The target is a ketosteroid isomerase-related protein from Lactobacillaceae.

Target sequence: MNNTDLPQVINQFVEYTNSENSKDFINLFAEEAILNDWGRIFKGRDSISEWNKNENIGKKSRFQILDSHETAVNNWMVQIKVNGNGFNGTGPMEFKISDNHILSIRILPN

Starting nanobody, numbered sequentially along the chain: QVKLEESGGGLVQAGGSLRLSCAASGSISIIYSIGWFRQAPGKEREFVADILVRDDIKYYADSVKGRFTIYRDNYKNTVYLQMNSLKPEDTAVYYCNARPWDSFEAYWGQGTQVTVSS

Co-folded model of the target and the binder:
């Protein structure tokens, strides 16, 4: 379920994942964006694209937003349920955004 | 639930090699990824390498690429970290880590000490 108060780029992150639109998904990220997946650091669009192929869209992940709140200006904590052929589970993702791009995502362990 | 037991740590001279082992037991069918983190005194625990069990896809931290190799033995449910060209900055407690594919909770071993002398 999309949260109408969420920044558009975060809603698009979920929508492009769920529609398997890897091209538009990668373009949501700033060129030097950082994806931190349980401590694994993927820096830049090329590295994030590898993660997307191997663990996200390439595993047909489906995201459902369960809750969200802004923790600071342009910093969002989003509770996401993930289903797919790879990882399945529910947990928080921390987004930092600027100028309608994602600067970083931190996927947190419980 | 999953139990992880590390072994293979020790003292080695710079430029040397060690192989760490992580034996997994229990409900091992739930493991999505298994690998290694390390923590040096006074520093944050940092990612070293892991392997996605189903796809055999491997990731390495930049600081270890080209020197460390992760691989597994399906018959023994064991993951190995071959560490070559060791440097003093590789000195740390190395922890095995398993990430289940149906939960945001990770499993951790007790750690094995690796000390690299100059």
């Amino acid at each position: 379920m999309n949260n109408t108060d969420l920044p558009q780029v975060i809603n698009q992150f979920v929508e492009y994942t769920n529609s398997e639109n890897s091209k538009d998904f990668i373009n949501l990220f700033a060129e030097e964006a950082i994806l931190n997946d349980w401590g694994r650091i993927f820096k830049g669009r090329d590295s994030i694209s590898e993660w997307n192929k191997n663990e996200n869209i390439g595993k047909k992940s489906r995201f459902q937003i369960l809750d969200s709140h802004e923790t600071a200006v342009n910093n969002w904590m989003v509770q996401i349920k993930v289903n797919g052929n790879g990882f399945n589970g529910t947990g928080p993702m921390e987004f930092k955004i600027s100028d309608n791009h994602i600067l970083s995502i931190r996927i947190l362990p419980n | 639930q999953v139990k992880l037991e590390e072994s293979g740590g020790g003292l080695v001279q710079a430029g040397g090699s060690l192989r760490l082992s992580c034996a997994a037991s229990g409900s091992i069918s739930i493991i999505y990824s298994i690998g290694w983190f390390r923590q040096a005194p006074g520093k944050e625990r940092e990612f070293v390498a892991d392997i996605l069990v189903r796809d055999d896809i491997k990731y390495y931290a930049d600081s270890v690429k080209g020197r460390f190799t992760i691989y597994r033995d399906n018959y023994k449910n064991t993951v190995y970290l071959q560490m070559n060209s060791l440097k003093p900055e590789d000195t740390a407690v190395y922890y095995c880590n398993a990430r289940p594919w149906d939960s945001f909770e990770a499993y951790w071993g007790q750690g094995t000490q690796v000390t690299v002398s100059s």

All structures and changes in binding described here are computed predictions, not measurements.

The first candidate makes two mutations in the binder's CDR2, Asp50 to Ser and Ile57 to Leu, and is predicted to leave binding about the same. Ser50 gives up a salt bridge to target Arg40, while Leu57 rests against target Asn54 as isoleucine did. The salt bridge seems dispensable in this pairing, but the starting sequence remains the working design.

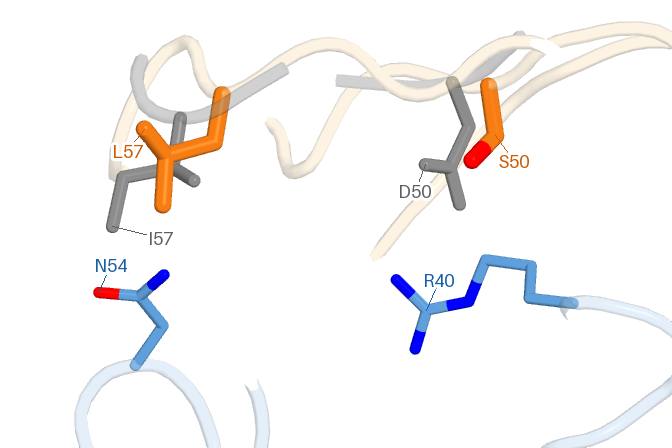
Asp50 to Ser and Ile57 to Leu near target Arg40 and Asn54, with old side chains gray, new ones orange and target residues blue. Each close-up shows one of several predicted models, with close polar atoms joined by dashes; the text goes by what most predictions agree on, which may be fewer bonds.

With Leu52 to Ser in CDR2 and Arg99 to Met in CDR3, the complex is expected to be less stable. Ser52 loses leucine's packing against target Glu55. Met99 still lies against target Trp38, but being uncharged it cannot keep the salt bridge to target Asp37. Either loss could outweigh the removal of a positive charge near target Arg40.

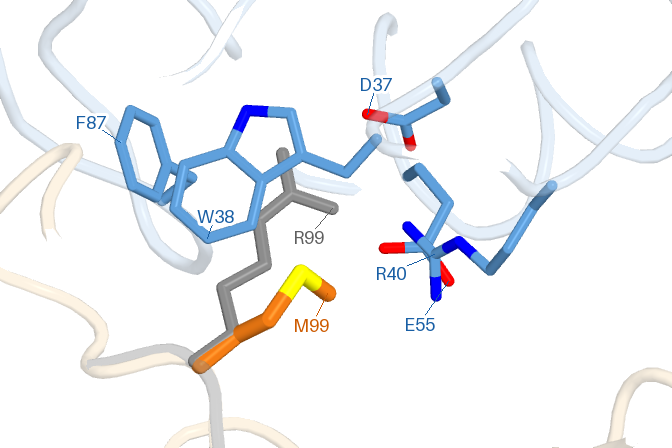
Arg99 to Met, with target Asp37, Trp38 and Arg40.

Modeling Tyr32 to Ser in CDR1 together with Leu52 to Phe suggests far poorer binding. Both original residues touch target Glu55, the tyrosine through a hydrogen bond, and the tyrosine also meets target Gly86. The variant cannot be placed reliably on the target, so its contacts offer no explanation.

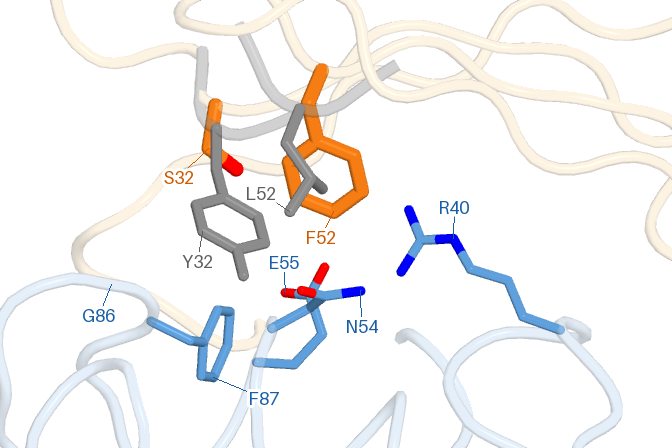
Tyr32 to Ser and Leu52 to Phe, with target Glu55, Gly86 and Phe87.

Predicted binding strength for the Tyr59 to Ser variant is lower than for the working design. This CDR2 tyrosine packs against target Arg40, Phe42 and Glu55 and hydrogen-bonds to target Asn54 and Glu55, whereas serine only grazes target Arg40. A hydroxyl apparently needs the ring to carry it that far and to supply the packing.

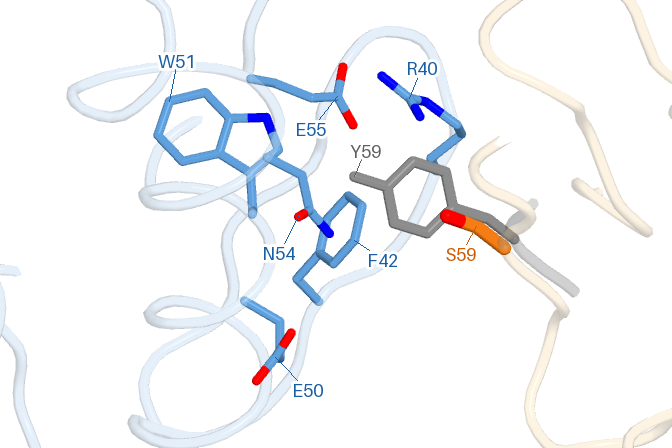
Tyr59 to Ser, with target Arg40, Phe42, Asn54 and Glu55.

The next candidate pairs Tyr59 to His with Asp102 to Gly in CDR3, and the model indicates impaired binding. Histidine retains only the contact with target Phe42. Gly102 gains a backbone hydrogen bond to target Asn88, but binder Trp101 loses its own. The result fits a need for tyrosine's reach, although the glycine may contribute.

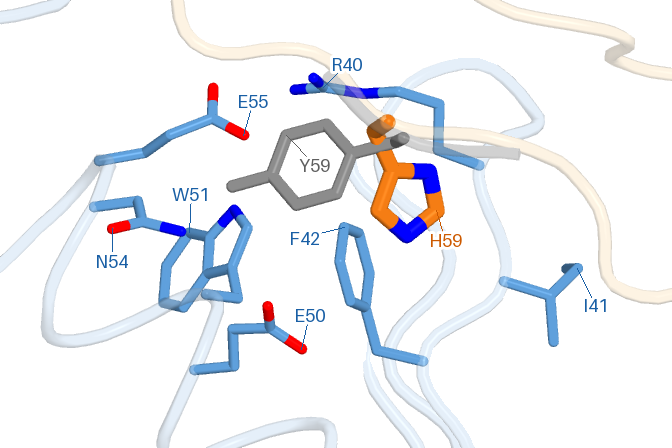
Tyr59 to His, with target Arg40, Phe42, Asn54 and Glu55.

Assuming the binder acquires Tyr32 to Phe and Leu52 to Phe, the predicted complex is far less stable. Phe32 lacks the hydroxyl that bonded to target Glu55, and again no dependable binding position emerges. Phe52 is common to both such candidates, which suggests crowding there without isolating it.

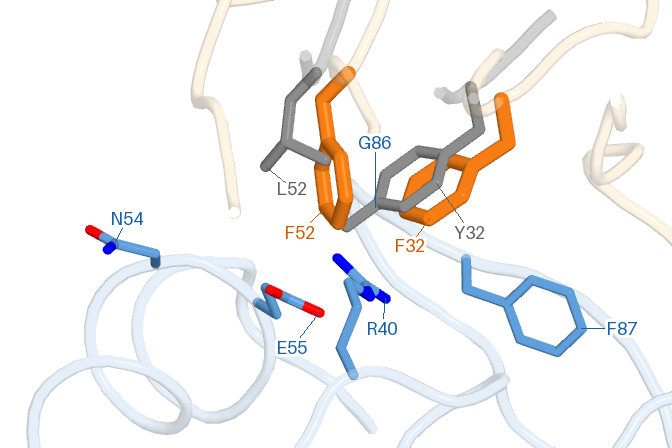
Tyr32 to Phe and Leu52 to Phe, with target Glu55, Gly86 and Phe87.

Calculations on Trp101 to Gln and Glu105 to Thr, both in CDR3, suggest better binding. Gln101 keeps the backbone hydrogen bond to target Asn88 and adds a hydrogen bond to the backbone of target Gly86, a natural partner for an amide. Position 105 only brushes target Trp38 and Asn110 before and after, while binder Phe104 picks up target Ile107. The credit cannot be divided, and both mutations enter the working design.

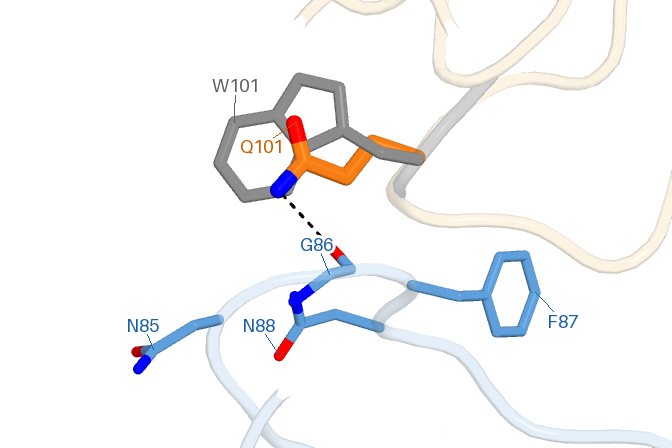
Trp101 to Gln, with target Gly86, Phe87 and Asn88.

Binding of the Ile57 to Ala variant is predicted to be weaker than that of the working design. Alanine no longer reaches target Asn54, and binder Leu52 and Tyr59 lose contacts along the same helical stretch, despite gains elsewhere around target Trp38. A larger aliphatic side chain probably helps seat CDR2.

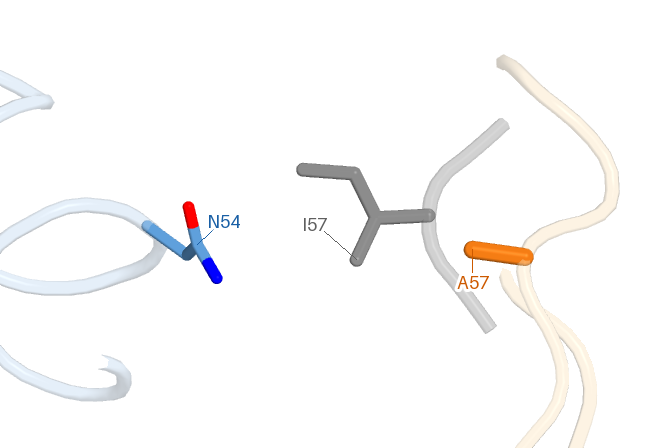
Ile57 to Ala, with target Asn54.

What is modeled next is Asp50 to Glu, and it appears to leave binding unaffected. Glutamate preserves the salt bridge to target Arg40 and adds some packing against it. The site seems to accommodate either acid, and the working design keeps aspartate.

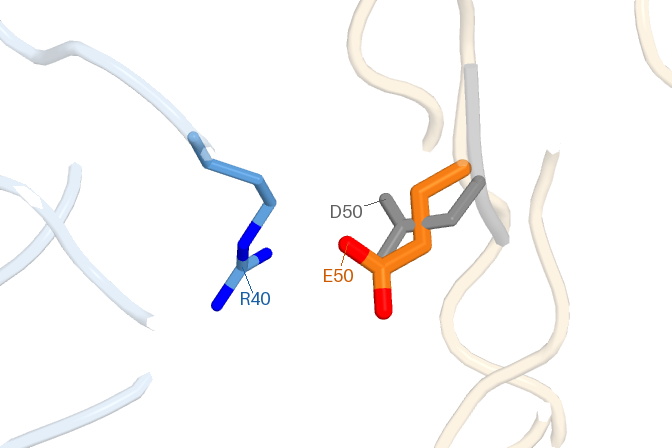
Asp50 to Glu, with target Arg40.

Given Ser33 to Ala in CDR1 and Asp56 to Arg in CDR2, the complex is expected to be more stable. Neither position makes a lasting contact with the target before or after, so the contacts do not explain the gain. Loop shape or overall charge might play a part. Both mutations are carried forward.

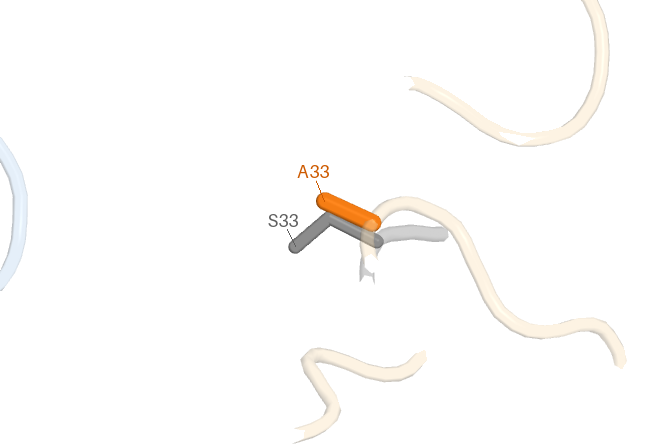
Ser33 to Ala, with no target residue near enough to be drawn.

Modeling Ile57 to Leu with Gln101 to Leu suggests poorer binding. Leu57 still meets target Asn54, though binder Tyr59 loses its packing on target Glu55. Leu101 keeps the backbone bond to target Asn88, but its side chain cannot hydrogen-bond to target Gly86. Since Leu57 was tolerated in an earlier pair, a hydrophobic residue at 101 is the likelier cause.

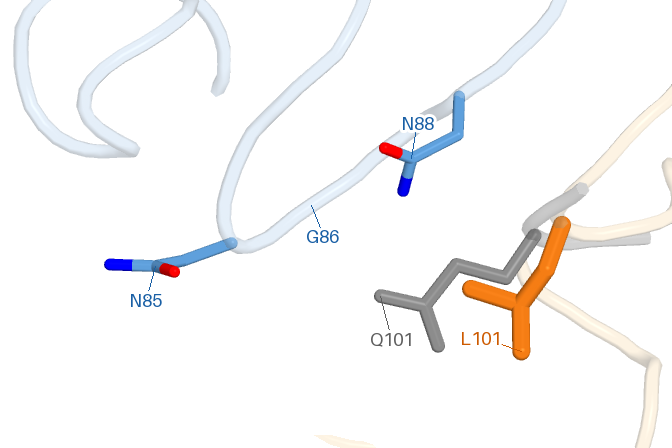
Gln101 to Leu, with target Asn85, Gly86 and Asn88.

For the variant with Asp102 to Asn and Thr105 to Glu, predicted binding is weaker than for the working design. Asn102 gains a backbone hydrogen bond to target Asn88 and the restored Glu105 stays at the margin, while binder Phe104 loses contact with target Trp38. These flanking residues may matter through how they position Phe104. The result also leaves open that Thr105 supplied some of the earlier gain.

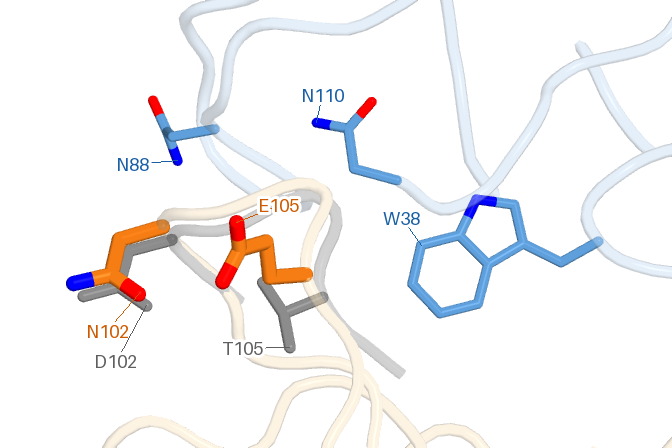
Asp102 to Asn and Thr105 to Glu, with target Trp38, Asn88 and Asn110.

The next candidate carries Tyr32 to Gly alone, and it is predicted to enhance binding. The tyrosine's hydrogen bond to target Glu55 and its packing on target Gly86 and Phe87 largely disappear. In exchange, binder Ala33, Leu52 and Arg99 all close around target Phe87, with Leu52 leaving target Glu55. Removing the ring seems to make room for the target's own aromatic side chain. It also suggests that losing tyrosine was not in itself what hurt the Phe52 candidates. Gly32 joins the working design.

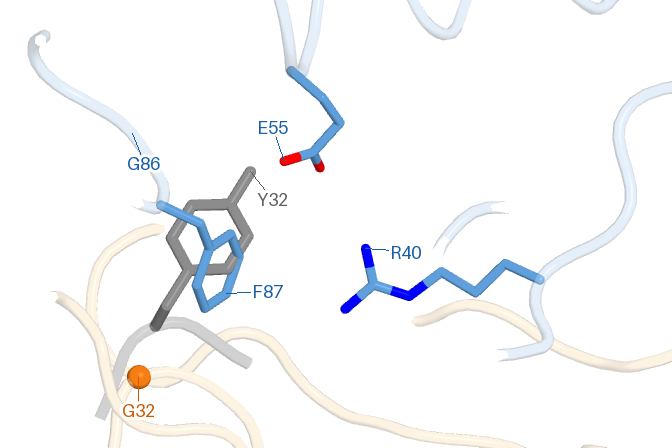
Tyr32 to Gly, with target Glu55, Gly86 and Phe87.

Should the binder acquire Leu52 to Tyr and Arg99 to Asn, the computed complex is far less stable. Both original residues pack against target Phe87, and neutral asparagine cannot replace arginine's salt bridge to target Asp37. No trustworthy arrangement is found, as with every aromatic tried at 52, though always alongside another mutation.

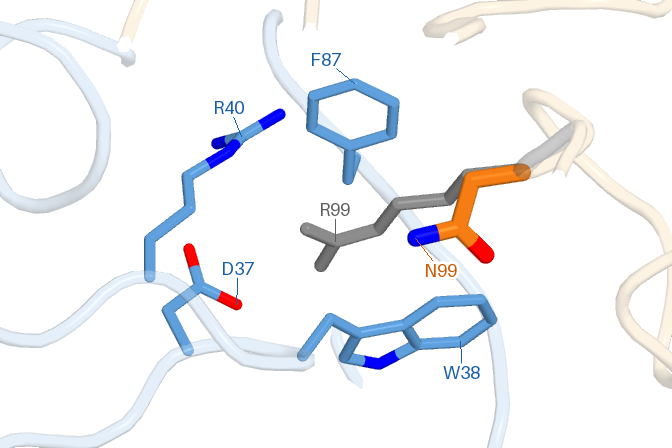
Arg99 to Asn laid onto the earlier design's pose, with target Asp37, Trp38, Arg40 and Phe87.

Calculations on Asp50 to Leu suggest far poorer binding. Leucine packs against target Arg40 but forms no salt bridge. Because serine also lacked that bridge and was tolerated in an earlier pair, the likely problem is a bulky nonpolar group pressed against a charge that needs a polar partner or water.

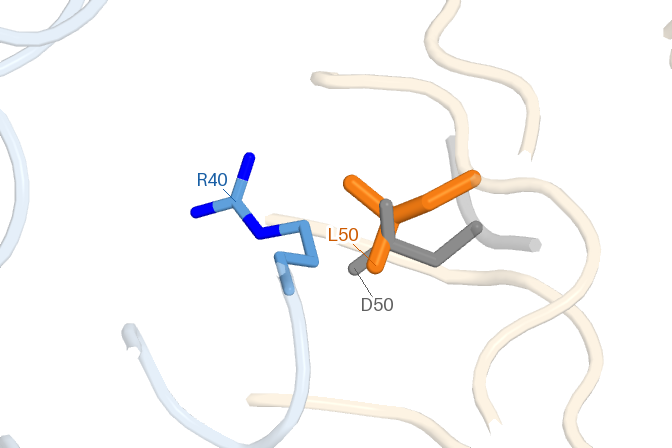
Asp50 to Leu, with target Arg40.

Predicted binding strength for the Gln101 to Arg variant is about level with the working design, which keeps glutamine. Arginine retains the backbone bond to target Asn88 and drops the one to target Gly86. That second bond therefore seems optional, and polarity may matter more here than any particular contact.

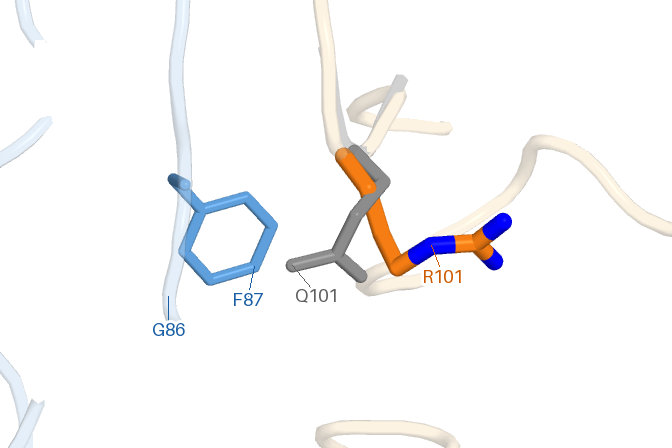
Gln101 to Arg, with target Gly86 and Phe87.

Pro100 to Gly and Phe104 to His are modeled together, and appear to impair binding. Position 100 only skims target Phe87 either way, though glycine may loosen CDR3. His104 still meets target Trp38, Gly89, Thr90 and Gly91, but loses target Asn88, Ile107 and Asn110, including the backbone hydrogen bond to the last. A smaller, more polar ring probably fills this site less well.

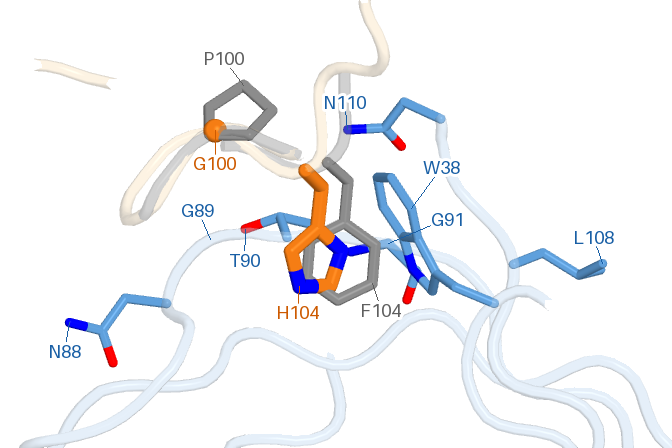
Pro100 to Gly and Phe104 to His, with target Trp38, Gly89, Thr90, Gly91 and Asn110.

With Asp50 to Glu and Phe104 to Leu, the complex is expected to be far less stable. Glu50 keeps the salt bridge to target Arg40 and made little difference alone, which points to Leu104. Leucine loses target Asn88, Gly91 and Ile107, along with the backbone bond to target Asn110. Hydrophobicity seems insufficient without a broad, flat ring to lie against the glycine-rich strand.

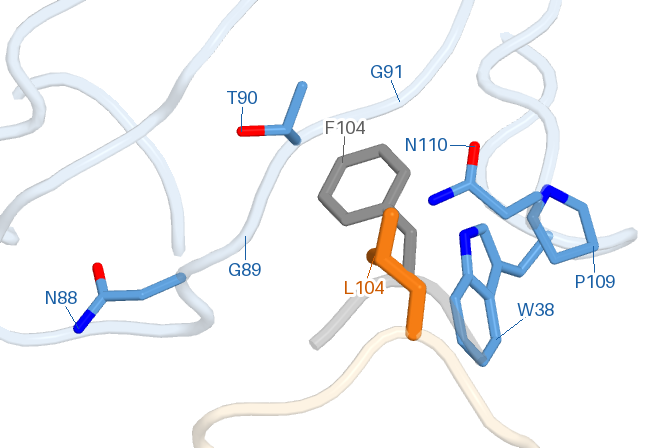
Phe104 to Leu, with target Trp38, Gly89, Thr90, Gly91 and Asn110.

The best design overall carries Tyr32 to Gly, Ser33 to Ala, Asp56 to Arg, Trp101 to Gln and Glu105 to Thr. It is predicted to bind far better than the starting nanobody, with a confidently modeled interface.

Final sequence: QVKLEESGGGLVQAGGSLRLSCAASGSISIIGAIGWFRQAPGKEREFVADILVRDRIKYYADSVKGRFTIYRDNYKNTVYLQMNSLKPEDTAVYYCNARPQDSFTAYWGQGTQVTVSS

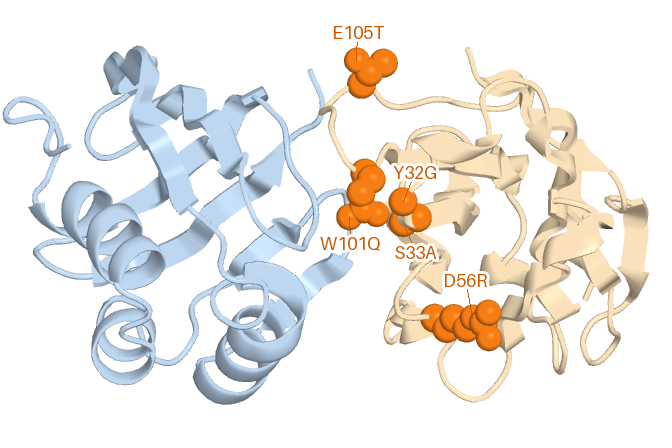
The whole final complex, with the target pale blue, the binder pale orange and side chains that differ from the start as orange spheres.

Against this target, the predictions favor a CDR3 anchored by Phe104, lying between target Trp38 and the stretch from target Asn88 to Gly91, with backbone hydrogen bonds from binder 101 and 103 to target Asn88. They favor a polar side chain at 101, and keeping Arg99 opposite target Asp37 and Asp102 with Thr105 around the anchor, although those last three positions were only changed in pairs. Target Phe87 seems best received by a pocket of binder Ala33, Leu52 and Arg99, opened by glycine at 32.

In CDR2, the predictions favor Tyr59 for its reach to target Arg40, Phe42 and Glu55, an acid or possibly serine at 50 facing target Arg40, and a branched aliphatic residue at 57. Binder Asp55 pairs with target Lys59 and framework Phe47 packs on target Arg40, but neither was varied. They disfavor leucine at 50, shortening 57 or 59 and, on the evidence of paired mutations, aromatics at 52, leucine at 101 and histidine or leucine in place of Phe104.